A binder for this Knr4/Smi1-like domain-containing protein faced a surface of mixed chemistry. The site spanned helices, a strand and loops, and its aromatic and aliphatic side chains lay among charged ones, most of them acidic. Covering nonpolar surface is generally favorable, whereas stripping water from a charge is costly unless a new partner takes its place.

The target sequence was: MNKEEIRKNIHELEERLNIIFPQLYIDFLSEINDGDVFEIDNSGVSLYSYSDLEERNRTYQIRDYEPNYFMIGQDGDLGYFINTSNPKDNSIYSNDLGALGSLEMKKESASIFDFIGKTW

The starting binder, a nanobody of 123 residues, was: AVQLQASGGGFVQPGGSLRLSCAASGFTVDNNEMGWFRQAPGKEREFVSAIIGSLGLTYYADSVKGRFTISRDNSKNTVYLQMNSLRAEDTATYYCAALRSDSDSSGVYKVYWGQGTQVTVSS

All structures were computed rather than measured, and every statement about binding is a prediction drawn from a modelled interface. Residues are numbered sequentially along each chain, not by an antibody convention.

In the starting model, the binder's third complementarity-determining loop (CDR3) ran along the target strand from Val37 to Glu39. CDR1 and CDR2 met the helical surface around target Glu31, and framework residues covered the region from target Phe113 to Trp120. Each candidate was made from, and compared with, the best design so far, called the reference.

## Candidate 1: L99H

Binder Leu99, in CDR3, rested against target Phe28, Glu31 and Phe38. Following L99H, the binder was predicted to bind far more weakly, and the replacement was dropped. No reliable pose emerged, so the new contacts were unknown. A flat, polar imidazole was probably a poor substitute for an aliphatic group beside two phenyl rings.

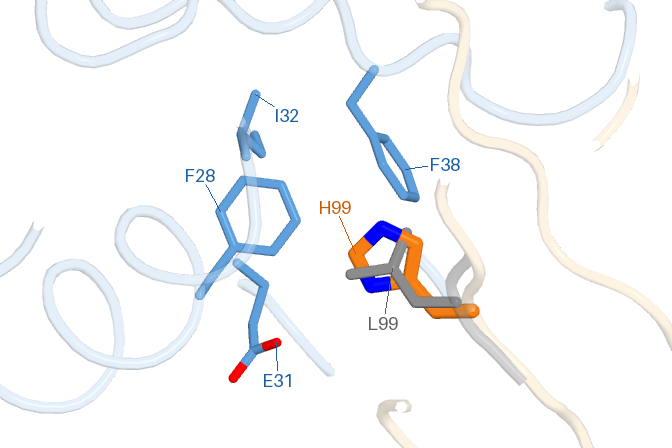
L99H near target Phe28, Glu31, Ile32 and Phe38, with the old side chain in gray, the new one in orange and target residues in blue. In every panel, a dashed line is a polar contact in that particular model; the text counts only contacts that most of the models share.

## Candidate 2: D30S

Binder Asp30, in CDR1, had no persistent contact with the target. Modelled in the complex, the D30S variant seemed about as good a binder as the reference, which stayed in place. Serine found no steady partner either, which probably explained why removing the charge mattered so little.

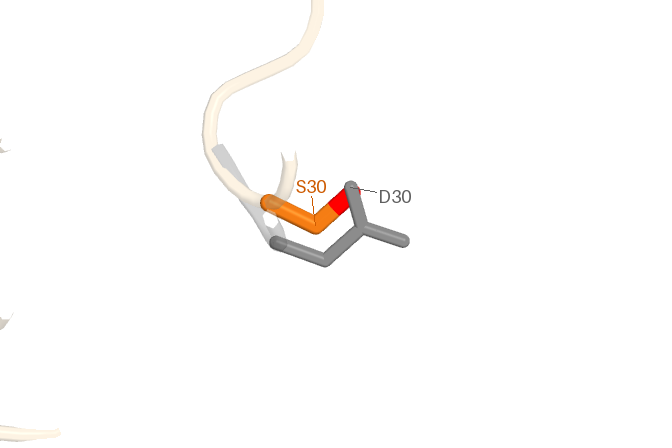
D30S, with no target residue near enough to be drawn.

## Candidate 3: I52L

Binder Ile52, in CDR2, lay against target Glu31 and Phe113. For predicted binding, I52L was roughly neutral, and the reference was retained. Leucine touched target Asp27 instead, while binder Tyr109 lost its hydrogen bond to the backbone of target Asn33. The position apparently accepted either isomer, the two being alike in volume and hydrophobicity.

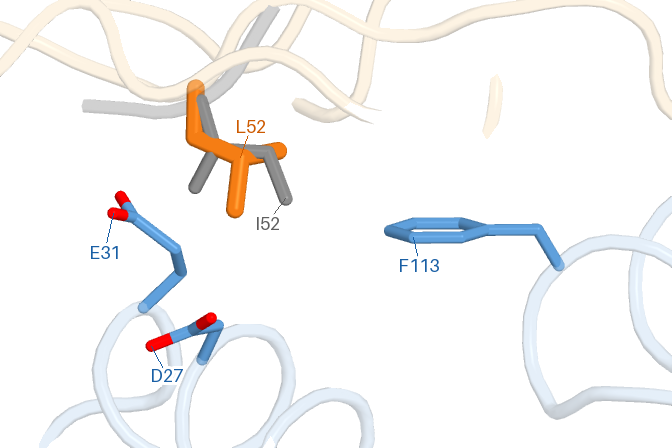
I52L beside target Asp27, Glu31 and Phe113.

## Candidate 4: Y109F

Binder Tyr109, in CDR3, contacted target Ile32, Asn33, Asp36 and Phe38. It hydrogen-bonded to both the side chain and backbone of that asparagine, and its main chain paired with target Val37 and Glu39. Compared with the reference, Y109F was predicted to reduce affinity and was not kept.

Phenylalanine preserved the main-chain pairing but lost the bonds to target Asn33, and it settled against target Glu31 and Phe38. Without its hydroxyl, the rigid ring may have been poorly suited to the target loop.

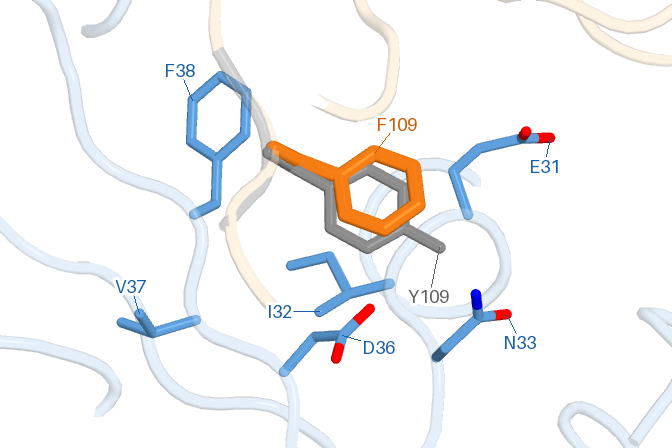
Y109F among target Glu31, Ile32, Asn33, Asp36, Val37 and Phe38.

## Candidate 5: V108Y

Binder Val108, in CDR3, leaned on target Glu39. Following V108Y, the computed binding was weaker, so valine stayed. Tyrosine touched the same glutamate and gained no new partner, leaving the loss unexplained by contacts. One possibility is that β-branched valine better supported the extended backbone needed for strand pairing.

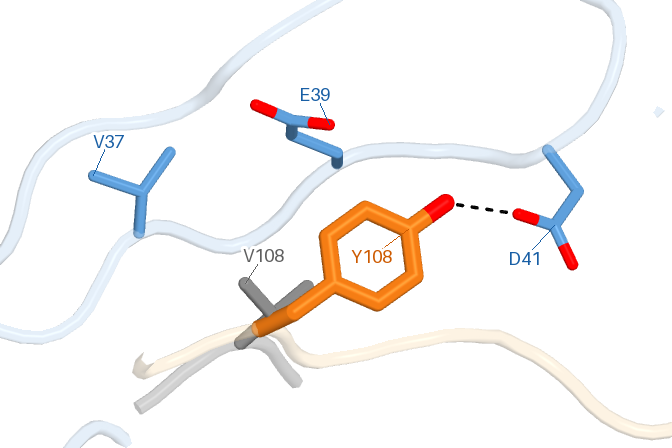
V108Y next to target Val37, Glu39 and Asp41.

## Candidate 6: Y109M

This replacement removed the ring and hydroxyl with which binder Tyr109 engaged the target loop around Asn33 and the nearby Phe38. The modelled Y109M variant appeared to be a stronger binder and became the reference.

Methionine kept the contacts with target Ile32, Asn33, Asp36 and Phe38, as well as the main-chain pairing, but made no hydrogen bond to Asn33. Those bonds were therefore apparently dispensable. A flexible thioether may have followed the contour of the loop in a way that phenylalanine could not.

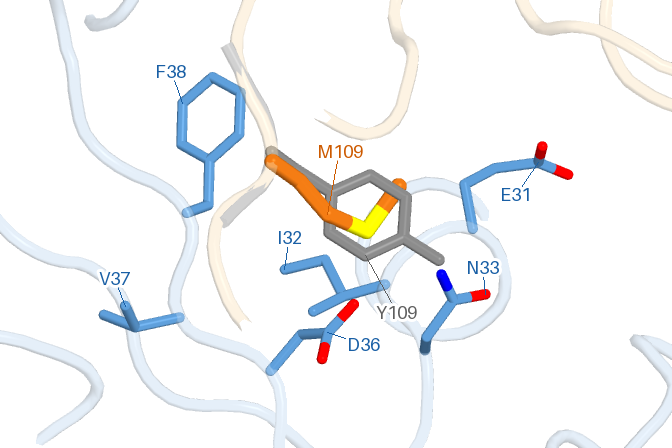
Y109M among target Glu31, Ile32, Asn33, Asp36, Val37 and Phe38.

## Candidate 7: N32W+G107M

Binder Asn32, in CDR1, only grazed target Lys3, while binder Gly107, in CDR3, shared a main-chain hydrogen bond with target Val37. For predicted binding, N32W+G107M was severely detrimental, and both replacements were discarded. The binder could not be placed with confidence. A side chain at position 107 might have disturbed the strand pairing, or tryptophan might have crowded CDR1, but the two effects could not be separated.

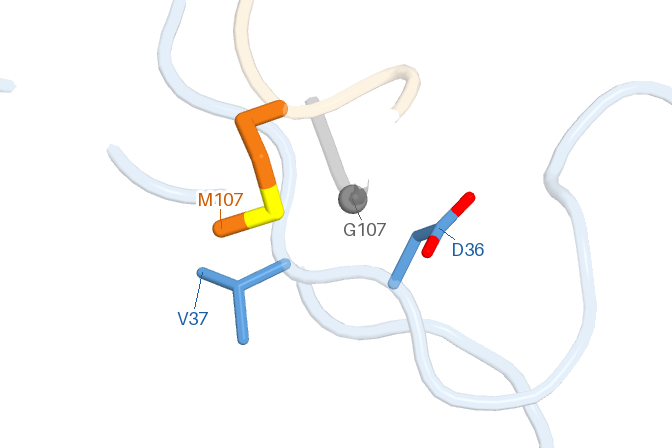
G107M near target Asp36 and Val37.

## Candidate 8: L99E

In the current reference, binder Leu99 sat against target Phe38. Relative to that design, L99E was predicted to reduce affinity sharply and was rejected. As with histidine, the model gave no trustworthy arrangement. A carboxylate here would probably have shed water beside aromatic rings while also being repelled by target Glu31.

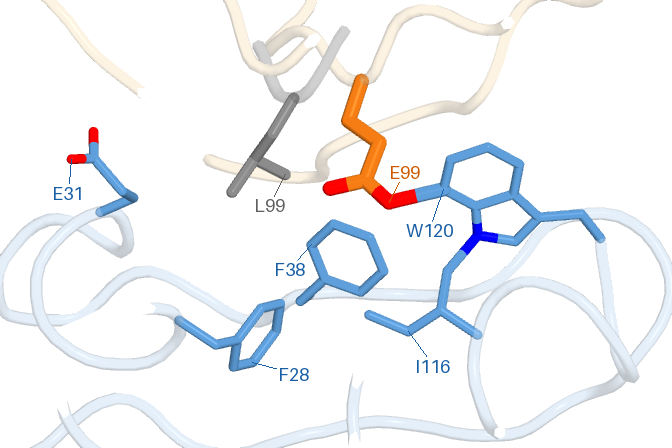
L99E with target Phe28, Glu31, Phe38, Ile116 and Trp120.

## Candidate 9: L99I

This replacement moved the branch point of binder Leu99, the neighbor of target Phe38. Following L99I, the binder was expected to bind about as strongly as before, and leucine was retained. Isoleucine reached target Phe28 as well as Phe38. Set beside histidine and glutamate, it suggested that nonpolar character mattered more here than exact shape.

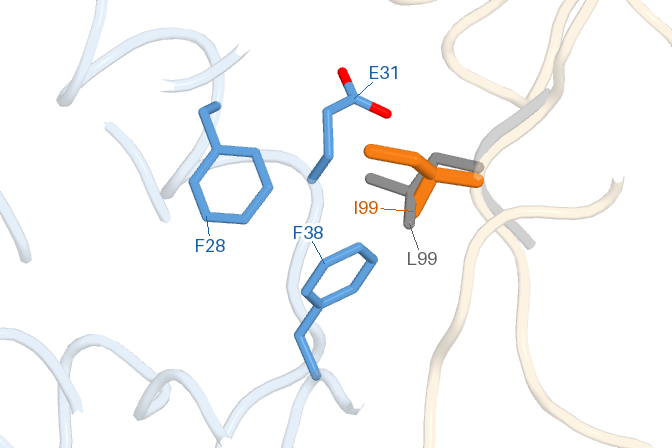
L99I beside target Phe28, Glu31 and Phe38.

## Candidate 10: S101F

Binder Ser101, in CDR3, made only glancing contact with target Asn33. In the modelled complex, the S101F variant seemed a weaker binder and was set aside. The ring merely brushed target Asn33 and Asp36. Elsewhere, binder Ile52 lost contact with target Glu31, and binder Lys110 lost its salt bridge to target Asp41. The added bulk may have shifted the binder without burying much surface in return.

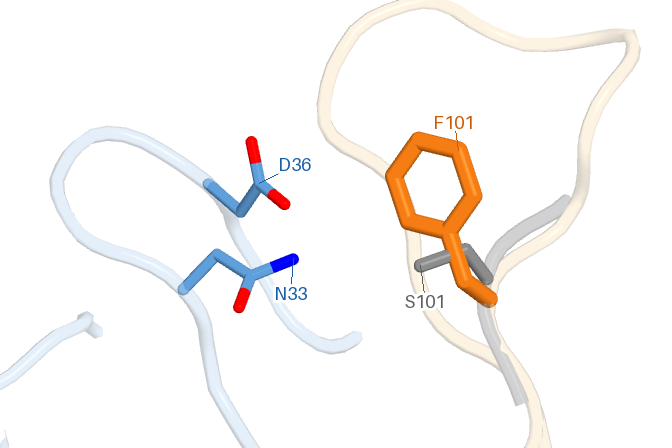
S101F near target Asn33 and Asp36.

## Candidate 11: I52K+M109F

Binder Ile52 touched target Glu31 and Phe113, and binder Met109 lay against target Ile32, Asn33, Asp36 and Phe38 while pairing with the strand. For computed binding, I52K+M109F was highly detrimental, and the reference stood. No dependable pose was available to inspect. Phenylalanine at 109 had already fared poorly, and lysine may have been costly to bury beside target Phe113 despite the nearby acids, but neither could be blamed alone.

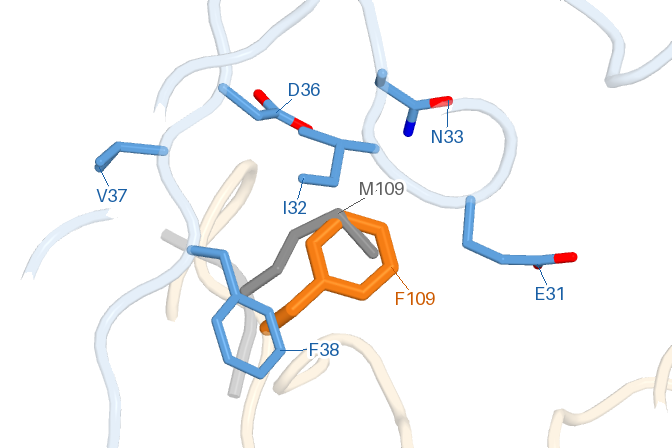
M109F among target Glu31, Ile32, Asn33, Asp36, Val37 and Phe38.

## Candidate 12: E33G+I52L

Binder Glu33, in CDR1, and binder Ile52 both contacted target Glu31 and Phe113, with the two glutamates close together. Compared with the reference, E33G+I52L was predicted to enhance affinity, and both replacements were carried forward.

The backbones of binder Gly33 and Gly53 now hydrogen-bonded to target Glu31. Binder Leu52 covered target Asp27, Glu31 and Phe113, and binder Lys110 came against target Glu39. Removing a like charge plausibly let the target carboxylate approach the binder's main chain. The earlier neutrality of I52L fitted this reading, but E33G was never tried alone, so the gain belonged to the pair.

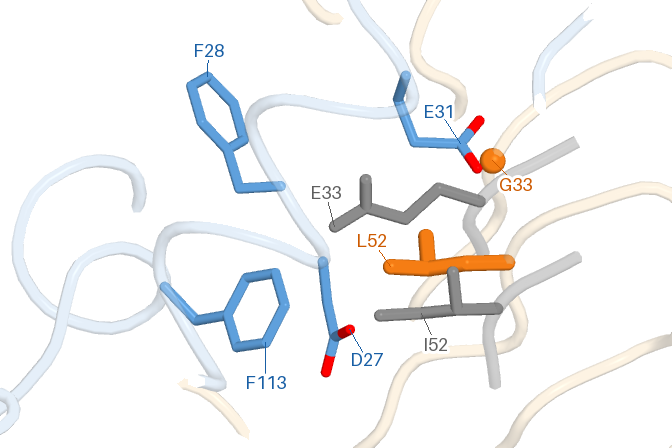
E33G+I52L with target Asp27, Phe28, Glu31 and Phe113.

## Candidate 13: L99I

In the new reference, binder Leu99 touched target Glu31 and Phe38. Following L99I, predicted binding was essentially unchanged, and leucine again stayed. Isoleucine added contact with target Phe28, while binder Lys110 no longer rested on target Glu39. The two isomers thus seemed interchangeable in both backgrounds.

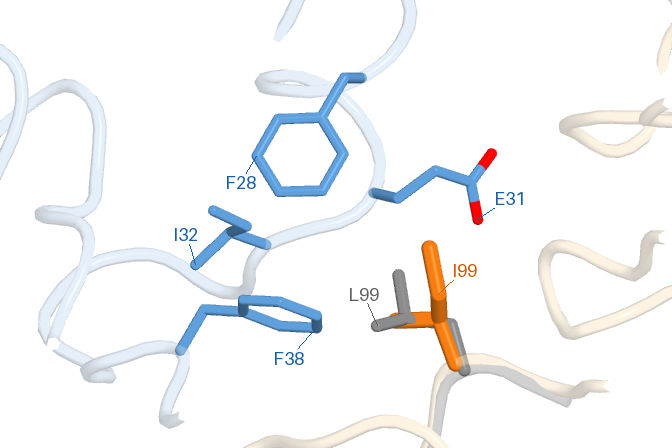
L99I near target Phe28, Glu31, Ile32 and Phe38.

## Candidate 14: K110R

Binder Lys110, in CDR3, lay alongside target Glu39. As modelled, the K110R variant seemed little different as a binder and was not adopted. Arginine formed a salt bridge with that glutamate. Lysine already supplied a positive charge, and the cost of desolvation may have offset the closer pairing.

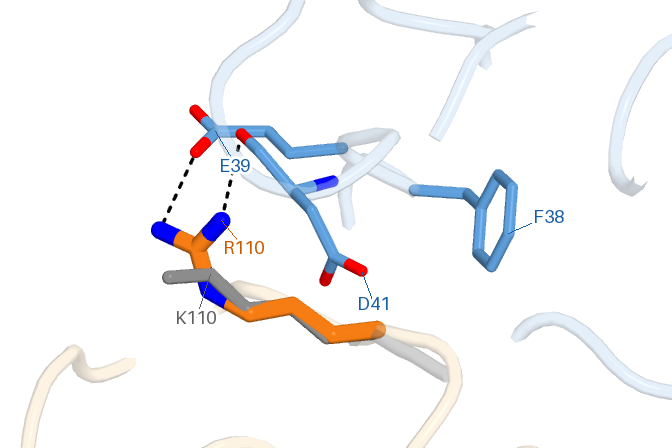
K110R beside target Phe38, Glu39 and Asp41.

## Candidate 15: V111L

Binder Val111, in CDR3, abutted target Phe38. For predicted binding, V111L was beneficial, and this candidate became the reference.

Leucine kept the same partner, but the framework contacts changed. Binder Arg45 gained a salt bridge to target Asp41 and hydrogen bonds to the backbones of target Ile116 and Thr119. Binder Glu44, Phe47 and Trp113 lost their packing against target Lys118, Asp114 and Trp120, respectively. The longer side chain may have filled the space by the phenyl ring better and slightly reseated the framework.

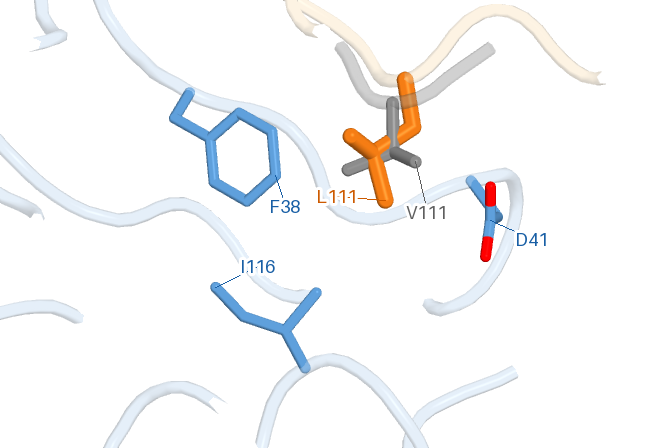
V111L with target Phe38, Asp41 and Ile116.

## What the site favored

The best design combined E33G+I52L+Y109M+V111L. It was predicted to bind far more strongly than the starting nanobody, and its interface was modelled with confidence.

Its sequence was: AVQLQASGGGFVQPGGSLRLSCAASGFTVDNNGMGWFRQAPGKEREFVSAILGSLGLTYYADSVKGRFTISRDNSKNTVYLQMNSLRAEDTATYYCAALRSDSDSSGVMKLYWGQGTQVTVSS

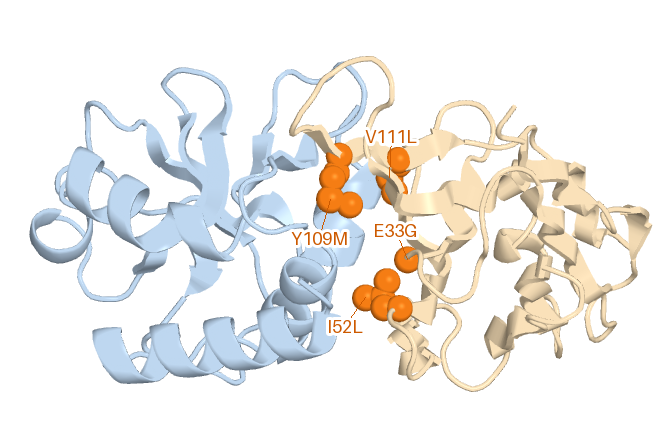
The whole final complex, with the target in pale blue, the binder in pale orange and the side chains that differ from the start as orange spheres.

The predictions favored a CDR3 that paired with the target strand through the backbone of binder positions 107 and 109 and presented aliphatic side chains nearby. Leucine or isoleucine suited position 99 and leucine suited 111, both against target Phe38, while methionine at 109 fitted the adjoining loop. Valine was preferred to tyrosine at 108, and either lysine or arginine served at 110. Around target Glu31, the favored combination was binder Gly33 with Leu52, which offered backbone hydrogen bonds and nonpolar cover in place of a competing acid. Binder Arg45, Phe47 and Tyr59 extended the interface, although they were never varied.

The predictions disfavored histidine or glutamate at binder position 99, new aromatic rings at 101 and 108, phenylalanine at 109, and the pairs N32W+G107M and I52K+M109F. Overall, they favored nonpolar side chains of moderate size on the target's hydrophobic surface, with backbone donors or positive charges facing its acids.